Engineer: The target is the DUF722 domain-containing protein from Weissella confusa.

Target sequence: MEDIGLADKVDRLLRDYFDGTMDKQIKAREMYLKFHNDVDENVGGGRAQYKFNNAVESQMITLEQDFELRELNHNKMIVEMWLNGLGQDEYDVLDMHYGMRYTWYKIALELNKSVTALQRWKREFKSSVSHYVDL

Starting minibinder sequence: DEDAEEYLRLRADEREAIRQAKRDYAEAAGDPEALKEAVEKAKESSKEFKELFDAWFKKVMARQ

Predicted structure:
């Protein structure tokens, strides 16, 4: 069975990496966790049940943000590991397509390469990455 | 590749620990002491896995 859904999600992952969205998502969750870890949550008991439930709910939201941050960090680590193994031309292809939003046709012209060869290489690269990330 | 297999094994363990933390939290509903224990266990597990993945990443990147 083809992993078409995973391939689409790998495109999203690579785009988020190269255009800076992933780093923004990571920083946002880090700031949320820093803010809520620095806030004194020692609330005087005996007030309305709603305020007690909000404190419990806040801890659960904080845990969920921590879990989401861990997933983002794992995806980033895997992408960086795969990119570190690439030659310069291969890295530039991904940066042009996902970061600069060049079409495969424009990249082929820029690098004097076949569009078919670039797209075949891209599919193989995405397949390799998809085995390690949970998308 | 041994690095990739180690990573996937650690991730499977981590995902199971996260599922367990969510179950512990749900089972602790309405019990403040059990909730406190569930949160503390989840934080300790998070720290332990962070250390494992930091070590894995440092090792893998040093070989490249």
């Amino acid at each position: 069975m083809e992993d078409i859904g995973l391939a689409d999600k790998v495109d999203r992952l690579l785009r988020d990496y190269f255009d800076g969205t992933m780093d923004k998502q990571i920083k946002a969750r880090e700031m949320y966790l820093k803010f809520h870890n620095d806030v004194d949550e020692n609330v005087g008991g005996g007030r309305a049940q709603y305020k007690f439930n909000n404190a419990v709910e806040s801890q659960m939201i904080t845990l969920e943000q921590d879990f989401e941050l861990r997933e983002l960090n794992h995806n980033k680590m895997i992408v960086e590991m795969w990119l570190n193994g690439l030659g310069q031309d291969e890295y530039d292809v991904l940066d042009m397509h996902y970061g600069m939003r060049y079409t495969w046709y424009k990249i082929a012209l820029e690098l004097n390469k076949s569009v078919t060869a670039l797209q075949r290489w891209k599919r193989e690269f995405k397949s390799s990455v998809s085995h390690y990330v949970d998308l | 590749d041994e690095d990739a297999e180690e990573y996937l094994r650690l991730r499977a363990d981590e995902r199971e620990a996260i599922r367990q933390a969510k179950r512990d939290y749900a089972e602790a509903a309405g019990d403040p002491e059990a909730l406190k224990e569930a949160v503390e266990k989840a934080k300790e597990s998070s720290k332990e896995f962070k250390e494992l993945f930091d070590a894995w990443f440092k090792k893998v990147m040093a070989r490249q």

Analyst: All structures and binding changes here are computed predictions, not measurements.

Engineer: The binder's A26, in helix 1, has no steady target contact. Does A26L improve binding?

Analyst: Yes, the prediction improves, and A26L is kept. Leucine makes no steady contact either, so contacts don't explain the gain.

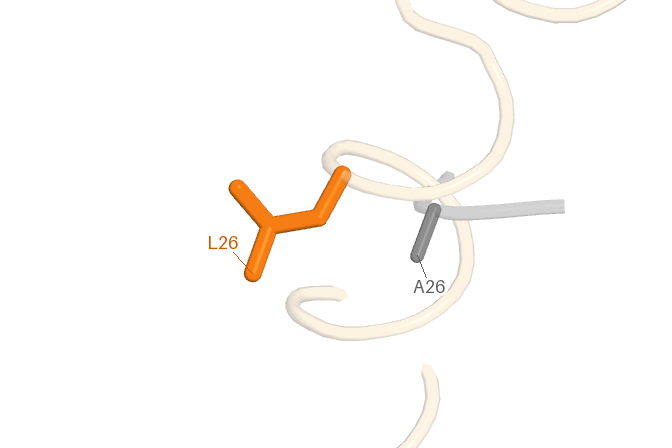
A26L, with the old side chain gray and the new orange; target residues, otherwise blue, are too distant to draw. The close-ups each come from a single predicted structure, whose polar contacts are dashed; the text follows the consensus of the predictions, so the two can differ.

Engineer: I18, in helix 1, rests against the target's F67 and R70. Does the I18Y variant bind less or more avidly than the running best?

Analyst: Far less avidly, by prediction, so isoleucine stays. The binder can't be placed with confidence. Perhaps this sequence accommodates the larger ring poorly.

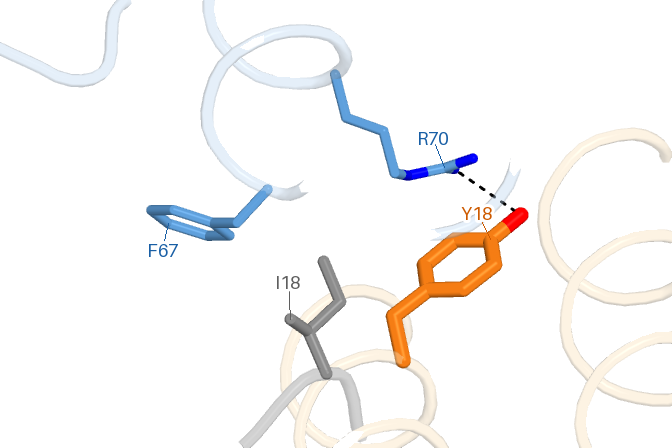
I18Y with the target's F67 and R70.

Engineer: L35, in helix 2, touches the target's V56. I claim the L35F variant binds better. Agree or disagree?

Analyst: Disagree; modelled binding is far worse, with no reliable docking arrangement. A rigid phenyl ring may be too bulky where leucine fits.

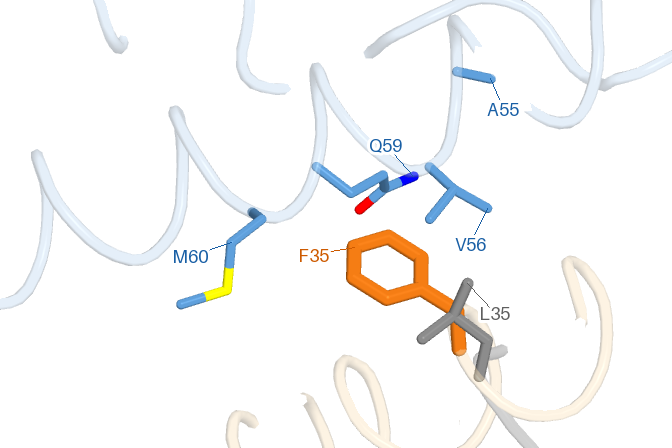
L35F laid onto the earlier pose, with the target's A55, V56, Q59 and M60.

Engineer: D1, at the binder's tip, grazes the target's Y132. Does D1S strengthen or weaken the complex?

Analyst: It weakens the predicted complex. Serine has no steady partner, and the binder's W56 loses contact with the target's Y132, so the cost may be indirect.

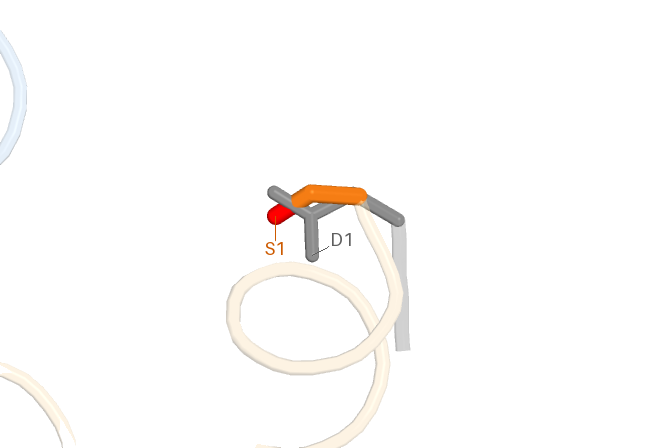
D1S, with the old binder laid onto the new pose and no target residue near enough to draw.

Engineer: F53, in helix 2, lies against the target's H74. Is F53N an improvement?

Analyst: No, a large predicted regression, and the binder's placement becomes uncertain. Small, polar asparagine probably can't replace the broad aromatic surface against the histidine.

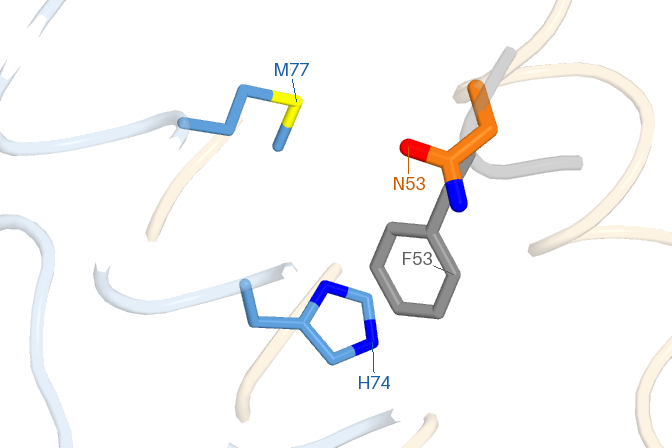
F53N laid onto the earlier pose, with the target's H74 and M77.

Engineer: K50, in helix 2, has no steady partner on the target. Does the K50D variant bind less or more avidly?

Analyst: More avidly in the prediction, and K50D is carried forward. Aspartate forms a salt bridge with the target's R70. Reversing the charge likely supplies an attraction that lysine cannot offer an arginine.

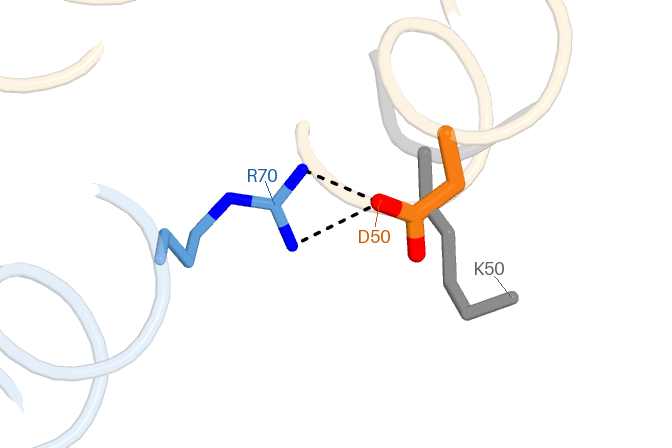
K50D with the target's R70.

Engineer: Y7, in helix 1, nestles against the target's I78 and Y132. Suppose I say Y7G binds better. Do you agree?

Analyst: I disagree; computed binding is far worse. Glycine only brushes the target's L135, and the binder's W56 loses the target's I78. The binder's R11 and R15 gain contacts at the target's C-terminus, but these apparently can't replace the ring's packing. Glycine may also loosen the helix.

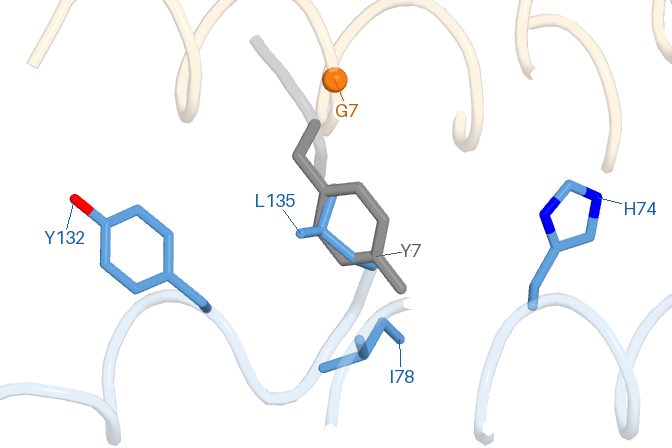
Y7G with the target's H74, I78, Y132 and L135.

Engineer: Y25, in helix 1, contacts the target's V56, Q59, M60 and L63, and hydrogen-bonds to V56's backbone. Does Y25I strengthen or weaken the complex?

Analyst: It strengthens the modelled complex and joins the running best. Isoleucine retains only Q59 and M60, while the binder's E14, R15 and I18 gain packing against the target's R70, F67 and L63, respectively. The binder's K22 loses F67. A smaller side chain may let the helix settle better overall.

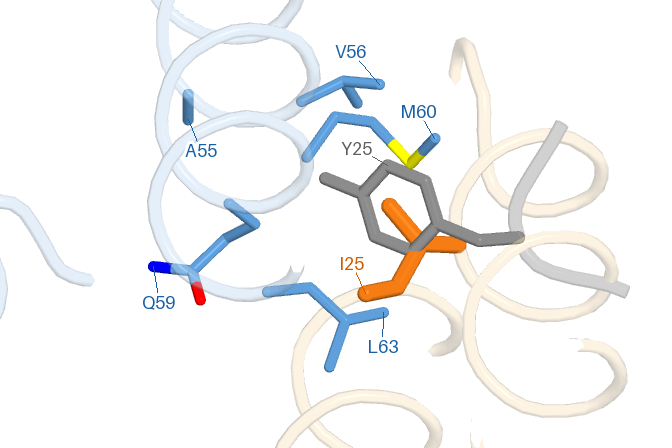
Y25I with the target's A55, V56, Q59, M60 and L63.

Engineer: S46, in helix 2, hydrogen-bonds through its backbone to the target's R70. Does S46E improve binding?

Analyst: No; predicted binding is about the same, so serine stays. Glutamate forms a salt bridge with R70 but sits near the target's negative D66. Attraction and repulsion may cancel.

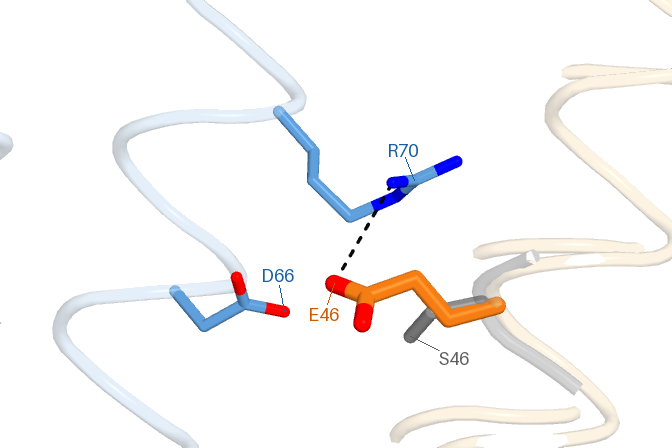
S46E with the target's D66 and R70.

Engineer: L8, in helix 1, skims the target's H131, Y132 and D134. Is the L8G variant less or more avid?

Analyst: About equally avid, as computed, and it isn't kept. Glycine just reaches the target's L135, and nearby contacts reshuffle. Leucine's light contacts probably contribute little here.

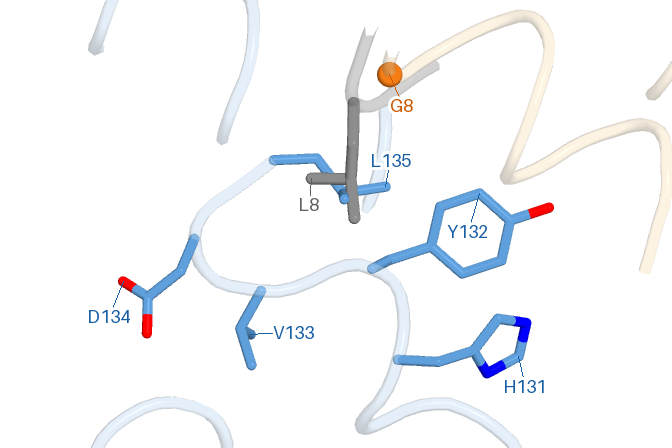
L8G with the target's H131 through L135.

Engineer: The binder's L26 now rests on the target's M60. My claim is that L26M binds better. Agree or disagree?

Analyst: Disagree; the prediction is about equal, and leucine remains. Methionine also meets M60, suggesting that either hydrophobic side chain serves.

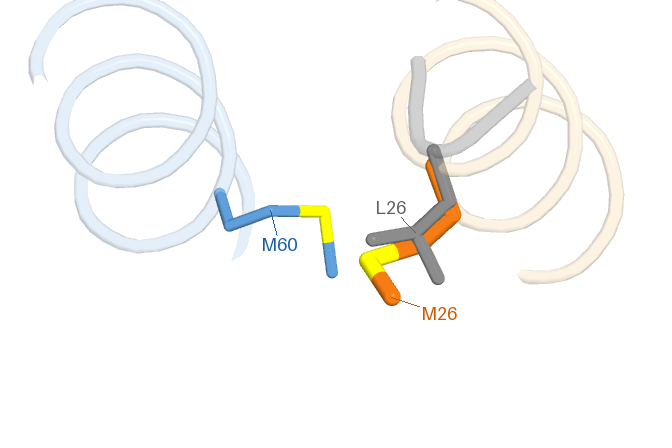
L26M with the target's M60.

Engineer: S45, in helix 2, makes no lasting target contact. Does S45T strengthen or weaken the complex?

Analyst: Neither, by prediction, so it is set aside. Threonine also lacks a steady partner, which probably leaves its extra methyl group little to contribute.

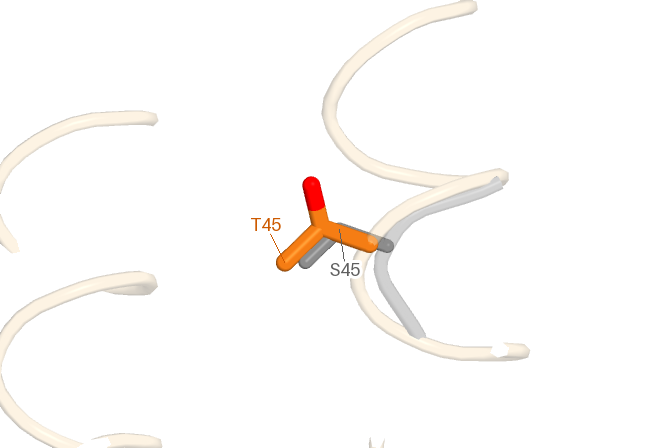
S45T, with no target residue near enough to draw.

Engineer: D31, in the loop between the binder's helices, lightly touches the target's F52. Is D31L an improvement?

Analyst: No, a large regression in modelled binding. Leucine still only grazes F52. Helix 2 gains some packing, but the binder's Y7 and R11 lose hydrogen bonds to the target's H74 and N75. Aspartate often caps the start of a helix, so losing it may disturb the binder's shape.

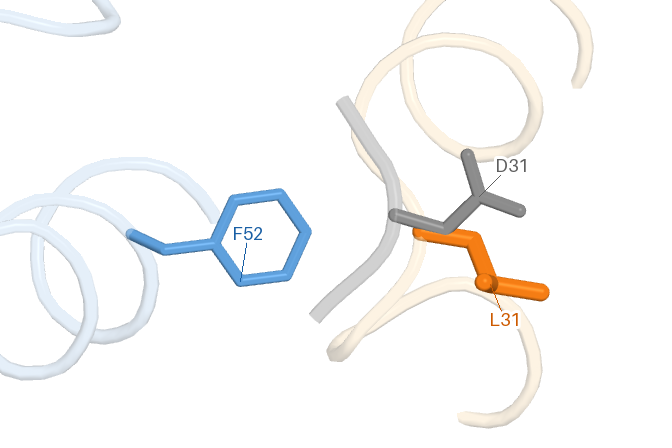
D31L with the target's F52.

Engineer: Back to the binder's L8, with its faint contacts to the target's H131, Y132 and D134. Does the L8Y variant bind less or more avidly?

Analyst: Far less avidly, the prediction says. Tyrosine hydrogen-bonds to the target's backbone at H131, Y132 and V133 and presses against Y132 and D134. However, the binder's A4 loses H131, and its Y7 and R11 lose hydrogen bonds to the target's H74 and N75. Fitting the ring may pull its neighbors out of place.

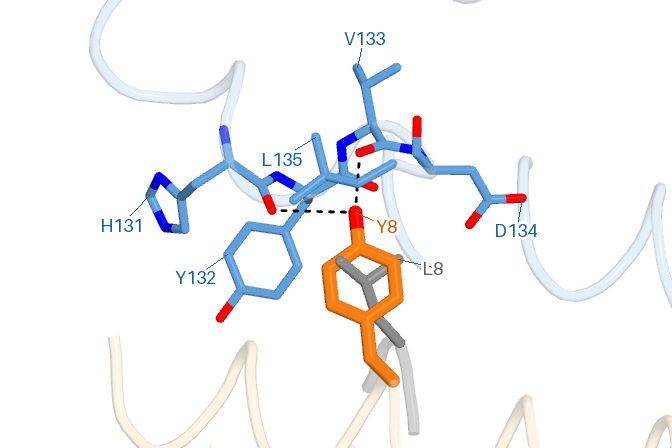
L8Y with the target's H131 through L135.

Engineer: F57, in helix 2, sits against the target's M77 and M81. Would you agree that F57Y binds better?

Analyst: No, expected binding is about equal, so phenylalanine stays. Tyrosine keeps M77 but loses M81, perhaps offset by new packing from the binder's Y7 and L8.

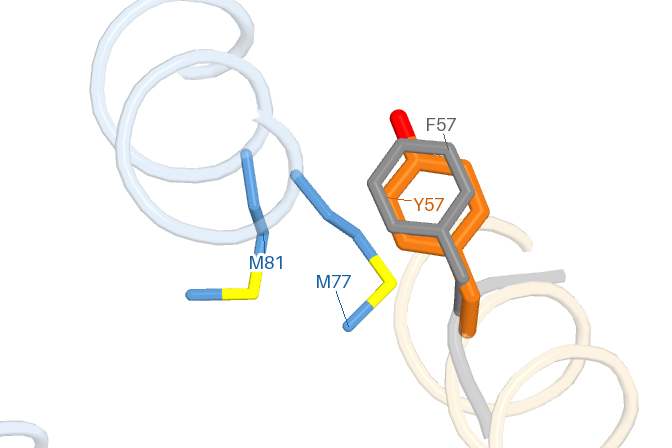
F57Y with the target's M77 and M81.

Engineer: V60, late in helix 2, touches the target's M81. Does V60I strengthen or weaken the complex?

Analyst: It does neither in the prediction, and valine stays. Isoleucine meets the same methionine while the binder's M61 loses it, so the added bulk seems to gain nothing.

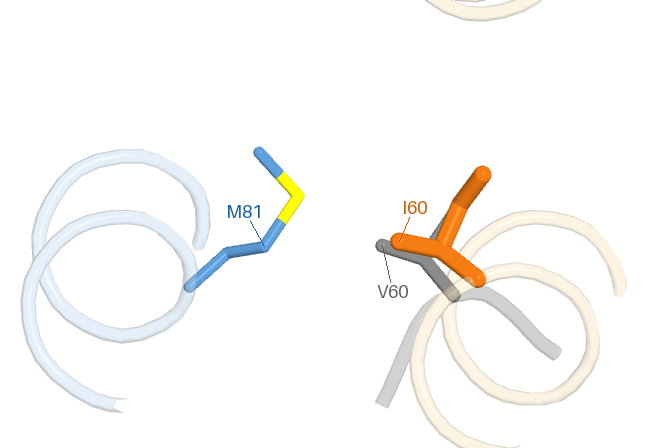
V60I with the target's M81.

Engineer: R15, in helix 1, leans on the target's F67 and forms salt bridges with its E71 and D134. Does R15Y improve binding?

Analyst: No, a predicted regression. Tyrosine keeps F67 and hydrogen-bonds to E71, but the salt bridges disappear. This acidic patch probably prefers a positive charge.

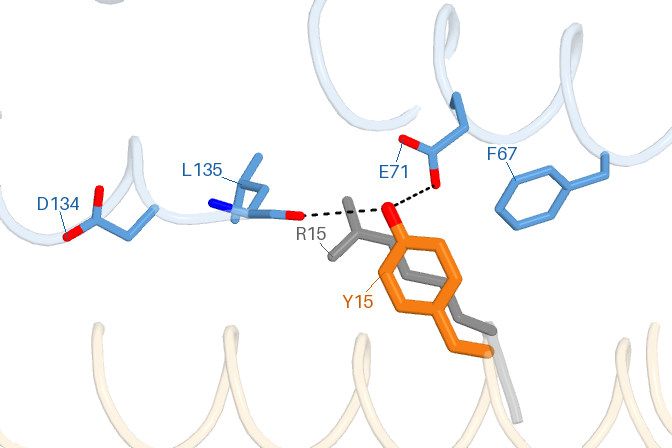
R15Y with the target's F67, E71, D134 and L135.

Engineer: The binder's I18 now contacts the target's L63 and F67. On this running best, does I18Y make binding less or more avid?

Analyst: More avid, as modelled, and it is kept. Tyrosine holds L63 and F67 and adds the target's E64. The binder's L8 gains packing with the target's Y132, though some contacts go, including the salt bridge from the binder's R15 to E71. The same substitution fares far worse before K50D and Y25I are present. Shrinking position 25 may let the helix accommodate the ring, but no variant separates that from an effect of K50D.

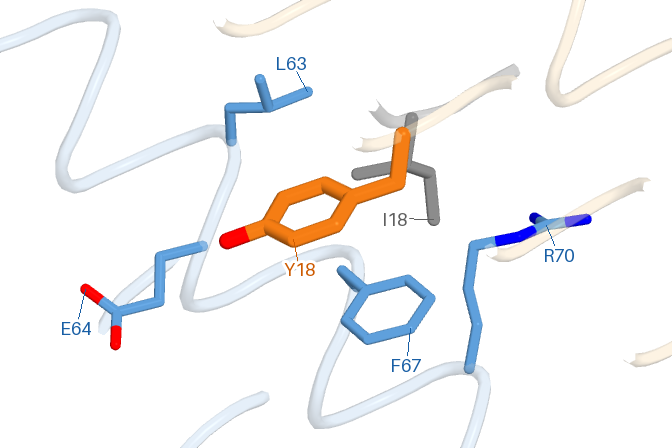
I18Y with the target's L63, E64, F67 and R70.

Engineer: Which design is best overall?

Analyst: The one combining A26L, K50D, Y25I and I18Y. Its predicted binding is far better than the start's, and its interface is confidently modelled.

Final sequence: DEDAEEYLRLRADEREAYRQAKRDILEAAGDPEALKEAVEKAKESSKEFDELFDAWFKKVMARQ

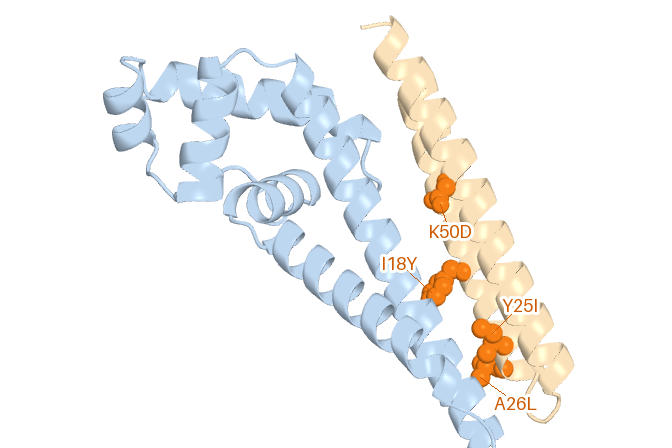
The final complex, target pale blue and binder pale orange, with side chains that differ from the start as orange spheres.

Engineer: What does this target want from a binder?

Analyst: The predictions favor aromatic side chains at binder positions 7 and 53, against the target's H74, I78 and Y132. Along the target's stretch from F52 to M60, they favor aliphatic ones: the binder's I25, L35, and leucine or methionine at 26. Tyrosine at 18 suits the target's L63, E64 and F67, but helps only in the variant that also has I25 and D50.

They also favor complementary charges, with the binder's D50 facing the target's R70 and the binder's R15 facing the target's D134. The binder's D1 and D31 appear worth keeping despite their minimal contact.

They argue against aromatic bulk at binder positions 8 and 35, stripping the rings from 7 or 53, and removing the charge at 15. New contacts at one position are no assurance of better predicted binding when contacts elsewhere give way.